The target was isoprenyl transferase from Campylobacter jejuni subsp. jejuni serotype O:2.

Target sequence: MNELKHLAVVMDGNRRWARAKGFLAKLGYSQGVKTMQKLMEVCMEENISNLSLFAFSTENWKRPKDEIDFIFELLDRCLDEALEKFEKNNVRLRAIGDLSRLEDKVREKITLVEEKTKHCDALCVNLAISYGARDEIIRAAKRVIEKKLELNEENLTQNLDLPLDVDLMLRVGNAKRLSNFLLWQCSYAEIYFSETLFPSLTKREFKRIIKEFRNRERTFGK

Starting minibinder sequence: SKKDIKKAMRKLGRPFGKVTEWMADQGIIDEDEIFELDDILDKMIVKVYLKHGIDPLKRDEDDDD

The two are predicted to dock like this:
């Protein structure tokens, strides 16, 4: 069985889902939060130890202010829920990205959730906020140089925000690109592209994708 | 009725989304311009909802019809 320890997801199609139904575009993000909760439940049920979610890219800072504010309001509510529920459910939160661009209030709440949940080990949710893989790689290289280490593949990897290779990268929403998410970590990942918009993704579809990944090596005579 | 107003706004929003997505596929507009167009439409829809006492961010189960 092909072991799935680290699932990475590019959550796409929230606005398209809302607009296709004639809803306000912002309601797509709210539905996306519900789908994210379903995904976390599936990871727990399927014994996946790491889930990485592309929540807000470095490119997303160009969006209208009202949209950015709404996204961060949703994040704030998700963080409050995490403060309440993650430790009890043995779920760890870990933020990756350039957090210096976040408002102090948001950054402080992230730190609080991280500290409260740092000993949890059933699932680690790696939340990418203000994240870009090229930026992460540059920051890792600077750390290697600052530590006076040889600049090589191993030392760079160990100095990334997330020094953990991805087993499966799921890109939903009918785009066939990685969008600057976890580029180094996906060097040997299987990449699955789905046409399904993130808010429409079900537990059954998640489990089907996981099963397909796990069965692949046995099916091909490995 | 409030239900009729919601239905009318959704009937306005669906073709708007189809057109903006097509325009992006053709390279006529970029992703930032999609967000701007969505913002313009949404502000108008919110104004209509508030005029009629409808919570713009509340979604009922039957809204998925």
């Amino acid at each position: 069985m092909n072991e799935l320890k680290h699932l990475a997801v590019v959550m796409d199609g929230n606005r398209r889902w809302a607009r296709a139904k004639g809803f306000l575009a912002k309601l797509g993000y709210s539905q996306g939060v519900k789908t994210m909760q379903k995904l976390m439940e599936v990871c727990m049920e399927e014994n996946i130890s790491n889930l990485s979610l592309f929540a807000f890219s470095t490119e997303n800072w160009k969006r209208p202010k009202d949209e950015i504010d709404f996204i961060f309001e949703l994040l704030d509510r998700c963080l409050d829920e995490a403060l309440e529920k993650f430790e009890k459910n043995n779920v760890r939160l870990r933020a990756i990205g350039d957090l210096s661009r976040l408002e102090d209030k948001v950054r402080e709440k992230i730190t609080l959730v991280e500290e409260k949940t740092k000993h949890c080990d059933a699932l680690c949710v790696n939340l990418a906020i203000s994240y870009g893989a090229r930026d992460e790689i540059i920051r890792a290289a600077k750390r290697v140089i600052e530590k006076k280490l040889e600049l090589n593949e191993e030392n760079l990897t160990q100095n990334l925000d997330l020094p953990l290779d991805v087993d499966l990268m799921l890109r939903v929403g009918n785009a066939k690109r990685l969008s600057n998410f976890l580029l180094w970590q996906c060097s040997y990942a299987e990449i699955y592209f789905s046409e399904t918009l993130f808010p429409s993704l079900t537990k059954r579809e998640f489990k089907r994708i996981i099963k397909e990944f796990r069965n692949r090596e046995r099916t091909f005579g490995k | 009725s409030k239900k009729d107003i919601k239905k009318a706004m959704r009937k306005l929003g669906r073709p708007f989304g189809k057109v903006t997505e097509w325009m992006a596929d053709q390279g006529i507009i970029d992703e930032d311009e999609i967000f701007e167009l969505d913002d313009i439409l949404d502000k108008m829809i919110v104004k209509v909802y508030l005029k009629h006492g409808i919570d713009p961010l509340k979604r009922d189960e039957d809204d998925d019809d």

All structures and changes in binding were computed, not measured.

Following the binder substitutions glycine 13 to methionine and arginine 59 to phenylalanine, the complex was predicted to be about equally stable. Met13 settled against target Gly22, Phe23 and Leu24, while Phe59 traded a hydrogen bond to target Gln31 for packing on Trp17. Binder Leu57 left target Leu27, so gains and losses may have cancelled. The starting sequence remained the working design.

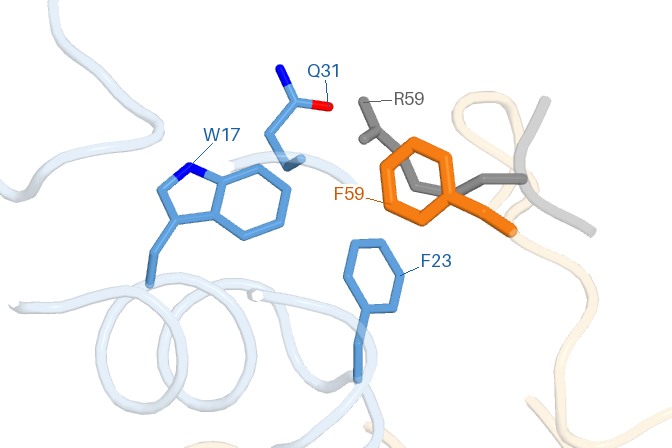
Arginine 59 to phenylalanine (old side chain gray, new orange), with target Trp17, Phe23 and Gln31 in blue. Throughout, dashed lines are the polar contacts of just the one model drawn; only those that persist from model to model count as bonds in the text.

The variant carrying aspartate 32 to tryptophan, phenylalanine 35 to aspartate and aspartate 38 to glutamate was expected to bind more weakly than the working design. Phe35 had rested on target Arg15, Arg63 and Pro64, and Asp38 had paired with target Arg15 and Arg19. No reliable pose emerged to show which change mattered.

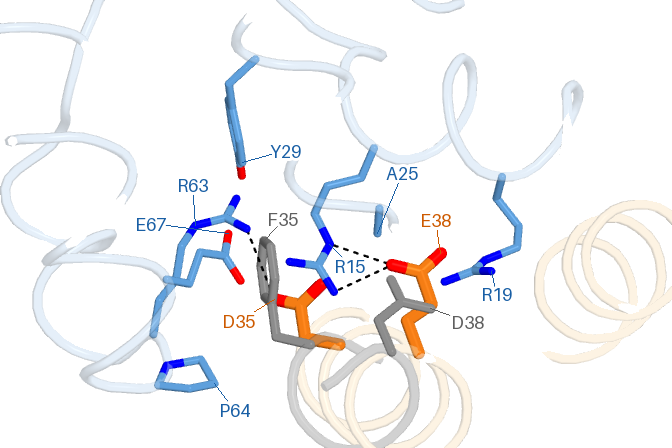
Aspartate 38 to glutamate and phenylalanine 35 to aspartate, with target Arg15, Arg19 and Arg63.

Arginine 10 to aspartate with aspartate 42 to tryptophan made predicted binding far weaker. Arg10 and Asp42 had hydrogen-bonded to the target backbone at Lys21 and Ala25, respectively. Charge reversal and added bulk plausibly disrupted these anchors, although the new placement was uncertain.

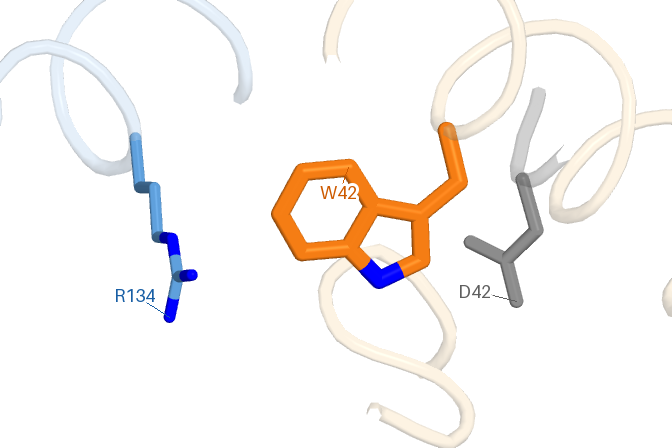
Aspartate 42 to tryptophan, with target Arg134 and the old binder overlaid on the new pose.

Under phenylalanine 35 to aspartate and aspartate 38 to phenylalanine, the modelled interaction was essentially unaffected. Asp35 took over the salt bridges to target Arg15 and Arg19, and Phe38 lay against the latter. The swap kept an acid and a ring beside these arginines, which may explain the tolerance.

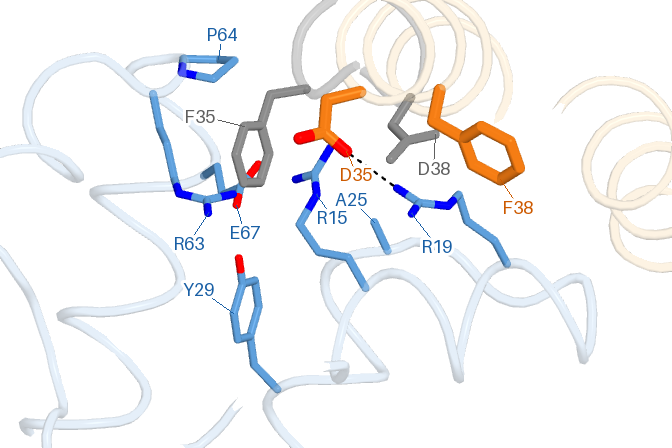
Phenylalanine 35 to aspartate and aspartate 38 to phenylalanine, with target Arg15 and Arg19.

Judged against the working design, isoleucine 34 to methionine with leucine 57 to glutamate diminished predicted binding. Ile34 had only grazed target Arg15, and Leu57 had touched target Leu27. The variant could not be placed with confidence, leaving the loss unexplained.

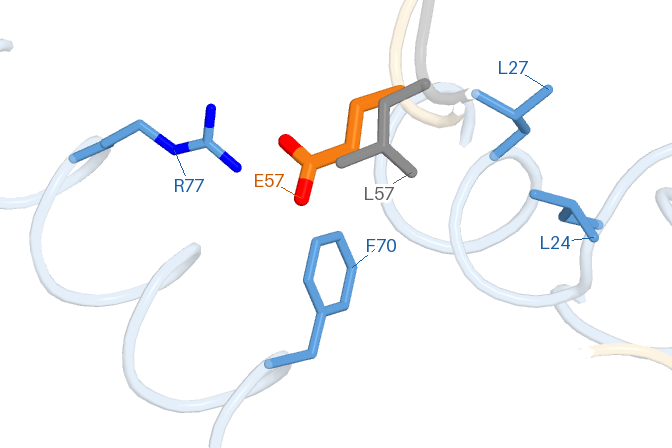
Leucine 57 to glutamate, with target Leu27, Phe70 and Arg77.

The computed effect of glutamate 36 to glutamine with leucine 57 to glutamate was that binding became neither stronger nor weaker. Position 36 stayed clear of the target. Glu57 formed a salt bridge with target Arg77 and touched Phe70, but the target's nearby Glu73 may have offset the attraction.

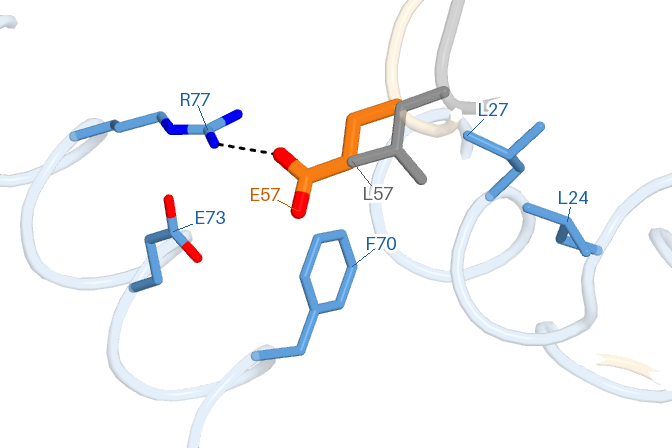
Leucine 57 to glutamate, with target Phe70, Glu73 and Arg77.

Following isoleucine 34 to leucine, phenylalanine 35 to methionine and leucine 57 to glutamate, the modelled complex was about as stable as before. Met35 kept contact with target Arg15 and Arg63, suggesting that a flexible nonpolar chain could stand in for the ring. Glu57 again reached target Arg77, while Leu34 found no lasting partner.

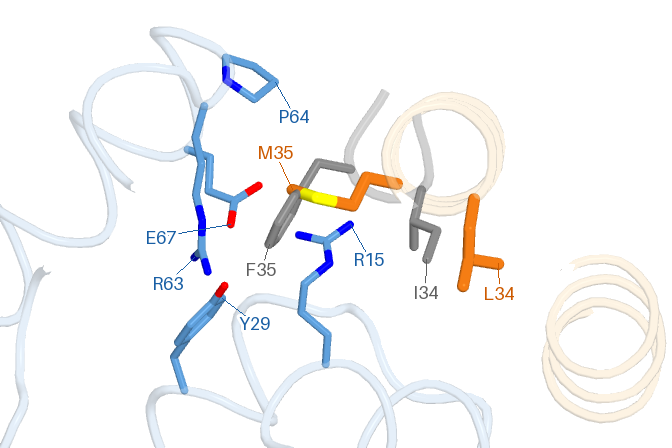
Phenylalanine 35 to methionine and isoleucine 34 to leucine, with target Arg15, Arg63 and Pro64.

The variant with glycine 13 to threonine and aspartate 63 to phenylalanine was expected to bind more weakly. Thr13 gained a hydrogen bond to the backbone of target Gly22, but binder Arg10 and Arg14 lost their hold on target Lys21. Phe63 scarcely reached target Phe23, where the aspartate had packed. These losses apparently outweighed the new bond.

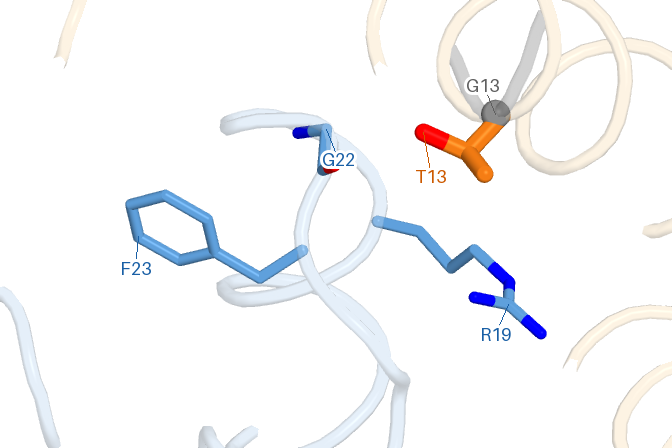
Glycine 13 to threonine, with target Arg19, Gly22 and Phe23.

Glycine 17 to tryptophan with phenylalanine 35 to aspartate made computed binding weaker. Gly17 had sat just within reach of target Arg19. Crowding there or loss of the binder's Phe35 ring could have been responsible, but no dependable structure distinguished the two.

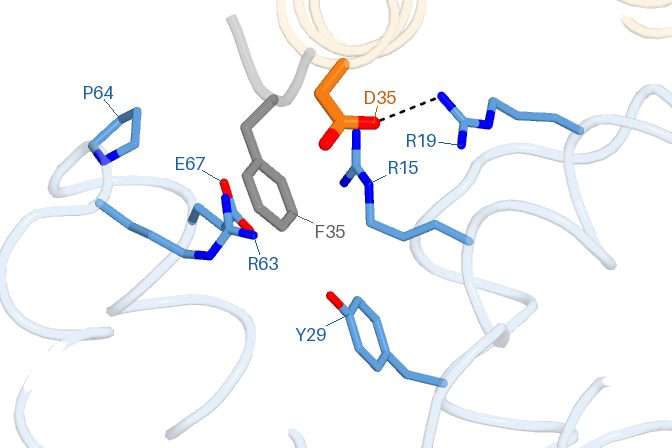
Phenylalanine 35 to aspartate, with target Arg15, Arg19 and Arg63.

Under isoleucine 34 to leucine and phenylalanine 35 to tyrosine, the predicted interaction was favoured, and this variant became the working design. Tyr35 kept a ring against target Arg15, Leu34 brushed target Arg19, and binder Leu57 reached target Lys26. A hydroxyl-bearing ring may suit this charged patch, although the contacts did not clearly explain the gain.

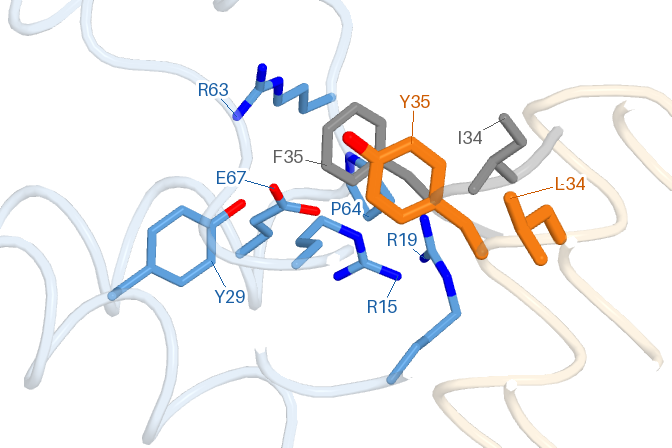
Phenylalanine 35 to tyrosine and isoleucine 34 to leucine, with target Arg15, Arg19 and Arg63.

Relative to that design, arginine 14 to asparagine, tyrosine 35 to arginine and aspartate 42 to valine greatly diminished predicted binding. No trustworthy pose was found. The step removed side chains that had packed on target Lys21, Arg15 and Leu24, and Arg35 may have been repelled by the target's arginines.

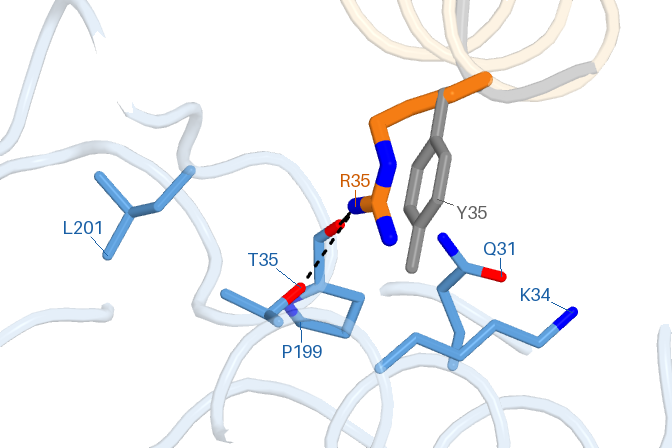
Tyrosine 35 to arginine, with target Gln31, Lys34 and Thr35 and the old binder overlaid on the new pose.

The expected effect of glycine 17 to glutamate with tyrosine 35 to aspartate was far weaker binding. Acids near target Arg19 and Arg15 might have seemed complementary, yet the binder had no well-defined placement. Added negative charge apparently could not replace the packing of Tyr35.

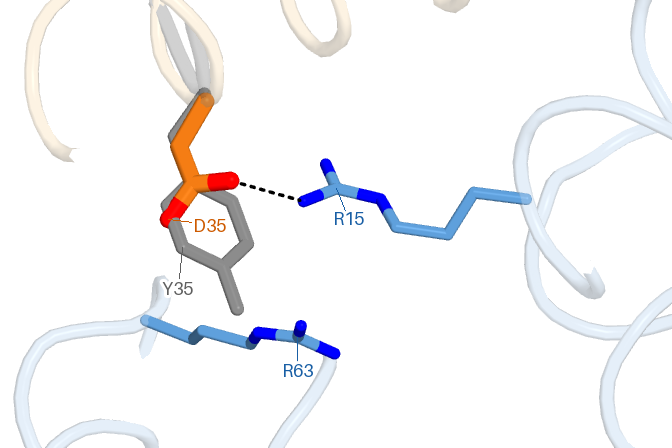
Tyrosine 35 to aspartate, with target Arg15 and Arg63 and the old binder overlaid on the new pose.

Following methionine 44 to alanine and arginine 59 to methionine, the complex was predicted to be similarly stable, and neither substitution was kept. Position 44 lay outside the interface. Met59 gave up the hydrogen bond to target Gln31 and added Leu27 to its target partners Trp17 and Phe23, while binder Asp63 slipped off that phenylalanine.

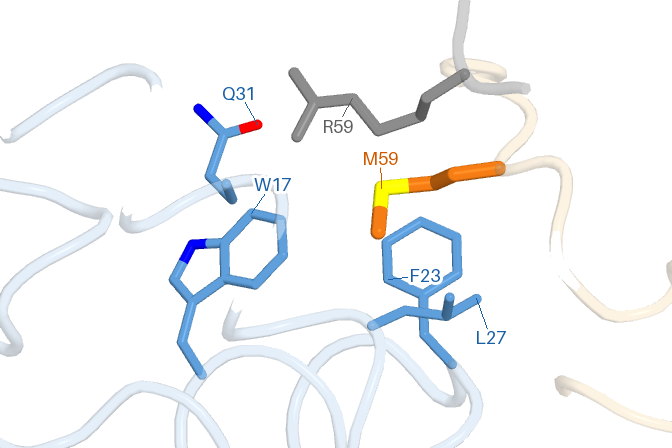
Arginine 59 to methionine, with target Trp17, Phe23, Leu27 and Gln31.

The variant combining glycine 17 to tyrosine, glutamate 21 to isoleucine and tyrosine 35 to aspartate was expected to show weaker binding. Tyr17 spread over target Arg19, Gly22 and Phe23, and Asp35 paired with target Arg15 and Arg19. However, the salt bridges from binder Glu21 to target Arg19 and from binder Asp38 to target Arg15 disappeared, so the new pairs may merely have replaced old ones.

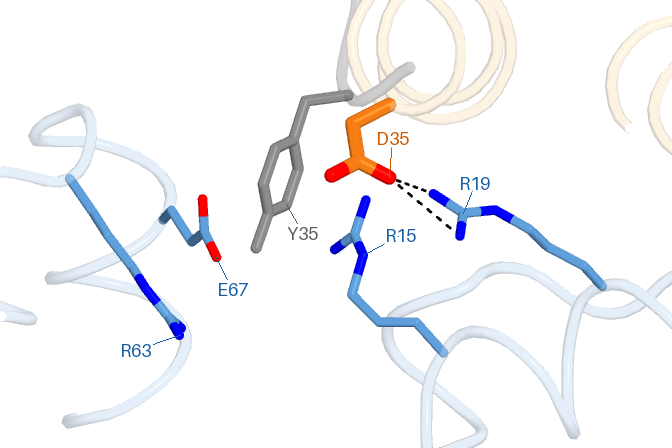
Tyrosine 35 to aspartate, with target Arg15, Arg19 and Arg63.

Leucine 41 to lysine, leucine 57 to glutamate and lysine 58 to glutamate made predicted binding stronger, and all were carried forward. Unlike the leucine, Lys41 reached the target, hydrogen-bonding to its Phe23 backbone. Glu57 exchanged packing on target Lys26 and Phe70 for a salt bridge with Arg77, while position 58 stayed peripheral. Earlier Glu57 variants had brought no gain, hinting at a role for Lys41, but it was never tested alone.

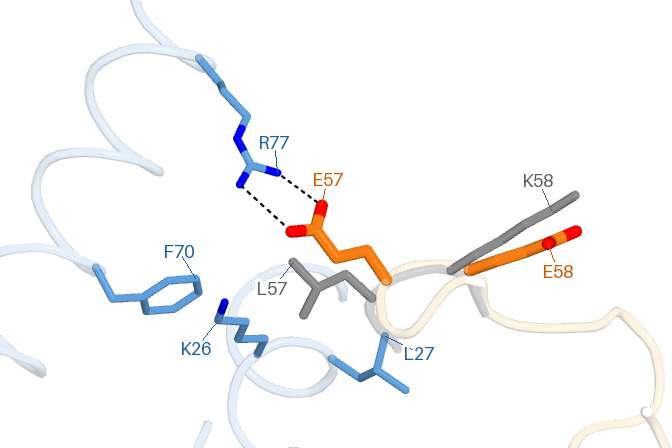
Leucine 57 to glutamate and lysine 58 to glutamate, with target Lys26, Leu27, Phe70 and Arg77.

Under leucine 12 to methionine, tyrosine 35 to aspartate and glutamate 61 to aspartate, the modelled interaction was disfavoured. Positions 12 and 61 made no persistent contact. Asp35 formed salt bridges with target Arg15 and Arg19 but lacked the tyrosine's reach to target Arg63 and Glu67, a plausible source of the loss.

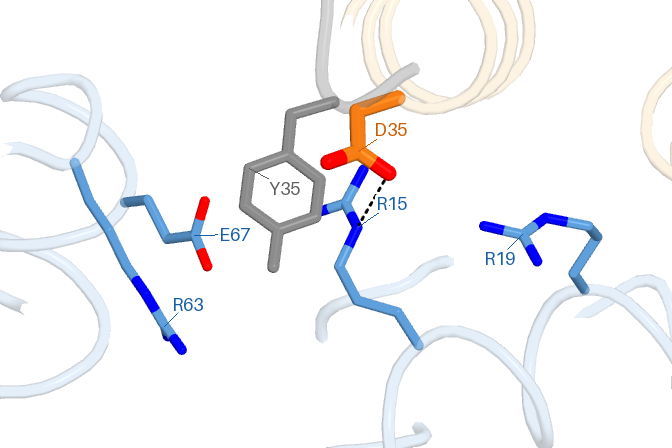
Tyrosine 35 to aspartate, with target Arg15, Arg19, Arg63 and Glu67.

Judged against the working design, arginine 59 to tryptophan with aspartate 63 to methionine conferred no appreciable change in predicted binding. Trp59 covered target Phe23 and Leu27 in place of the hydrogen bond to Gln31, while Met63 largely withdrew from target Phe23. The trade appeared even and was not retained.

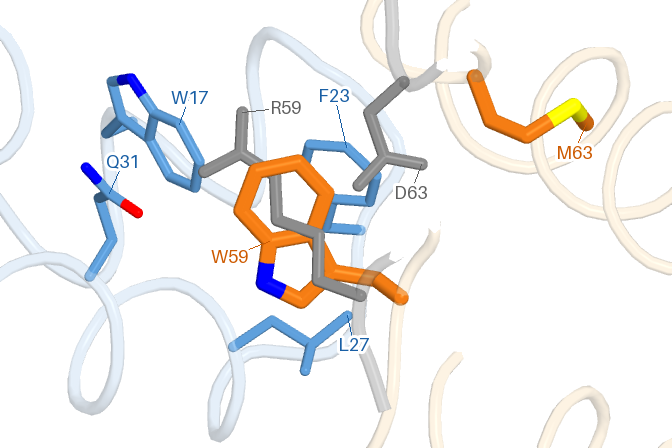
Arginine 59 to tryptophan and aspartate 63 to methionine, with target Phe23, Leu27 and Gln31.

The computed effect of proline 15 to alanine with aspartate 64 to leucine was slightly stronger binding, and both were kept. The contacts offered little explanation: Ala15 had none, Leu64 only skimmed target Gln31, and binder Glu57 lost its pairing with target Arg77. Removing a proline may have steadied the binder's first helix.

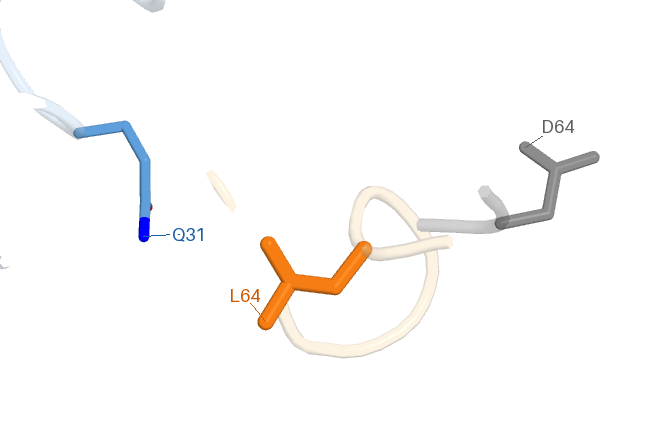
Aspartate 64 to leucine, with target Gln31 and the old binder overlaid on the new pose.

Following isoleucine 45 to threonine and arginine 59 to methionine, the complex was predicted to be more stable, and both were adopted. Thr45 preserved contact with target Leu24. Met59 lost the bond to target Gln31 but removed a positive charge near target Lys34 and nestled against target Trp17, Phe23 and Leu27. Binder Leu64 also reached that tryptophan. Since the earlier Met59 variant had been neutral, the gain may have depended on Thr45 or the altered surroundings.

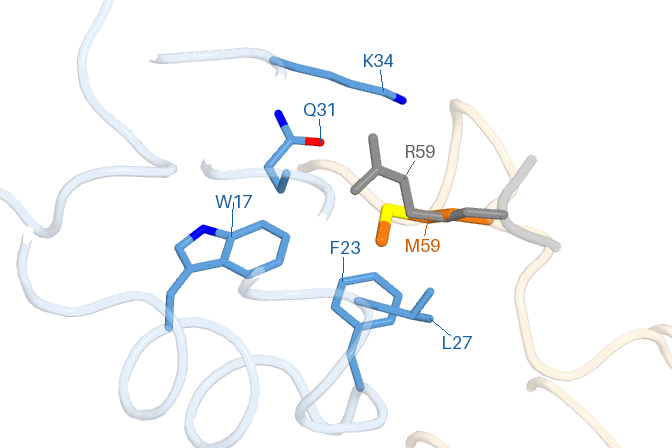
Arginine 59 to methionine, with target Trp17, Phe23, Leu27, Gln31 and Lys34.

This design was the best overall, with a confidently modelled interface and far better predicted binding than the start.

Final sequence: SKKDIKKAMRKLGRAFGKVTEWMADQGIIDEDELYELDDIKDKMTVKVYLKHGIDPEEMDEDDLD

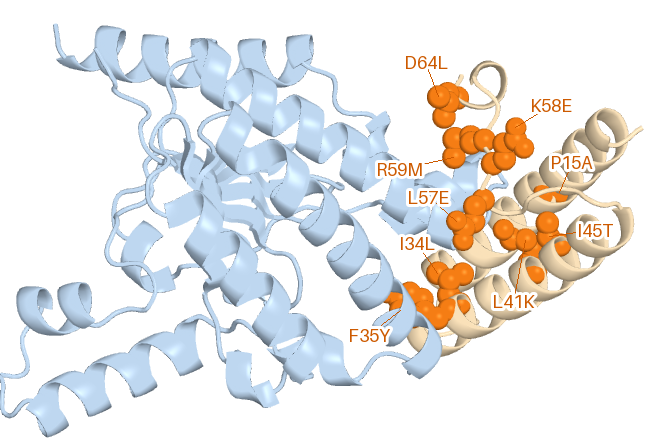
The final complex, with the target pale blue, the binder pale orange and side chains differing from the start as orange spheres.

The predictions favoured both packing and charge at target Arg15, Arg16 and Arg19: a ring at binder position 35, best as tyrosine beside Leu34, and acids at 21 and 38. Along target Lys21 to Ala25, they favoured backbone hydrogen bonds from binder Arg10, Lys41 and Asp42, supported by packing from Arg14, Thr45 and Val46. The target's nonpolar Trp17, Phe23 and Leu27 patch accommodated binder Met59 and Leu64, and target Arg77 was again paired with binder Glu57 in the final model.

The clearest substitution to avoid was aspartate at binder position 35, which accompanied weaker predicted binding except when position 38 supplied a ring. Variants that replaced binder Asp42 together with Arg10 or Arg14, or enlarged Gly17, also fared poorly, although none of these substitutions was tested in isolation.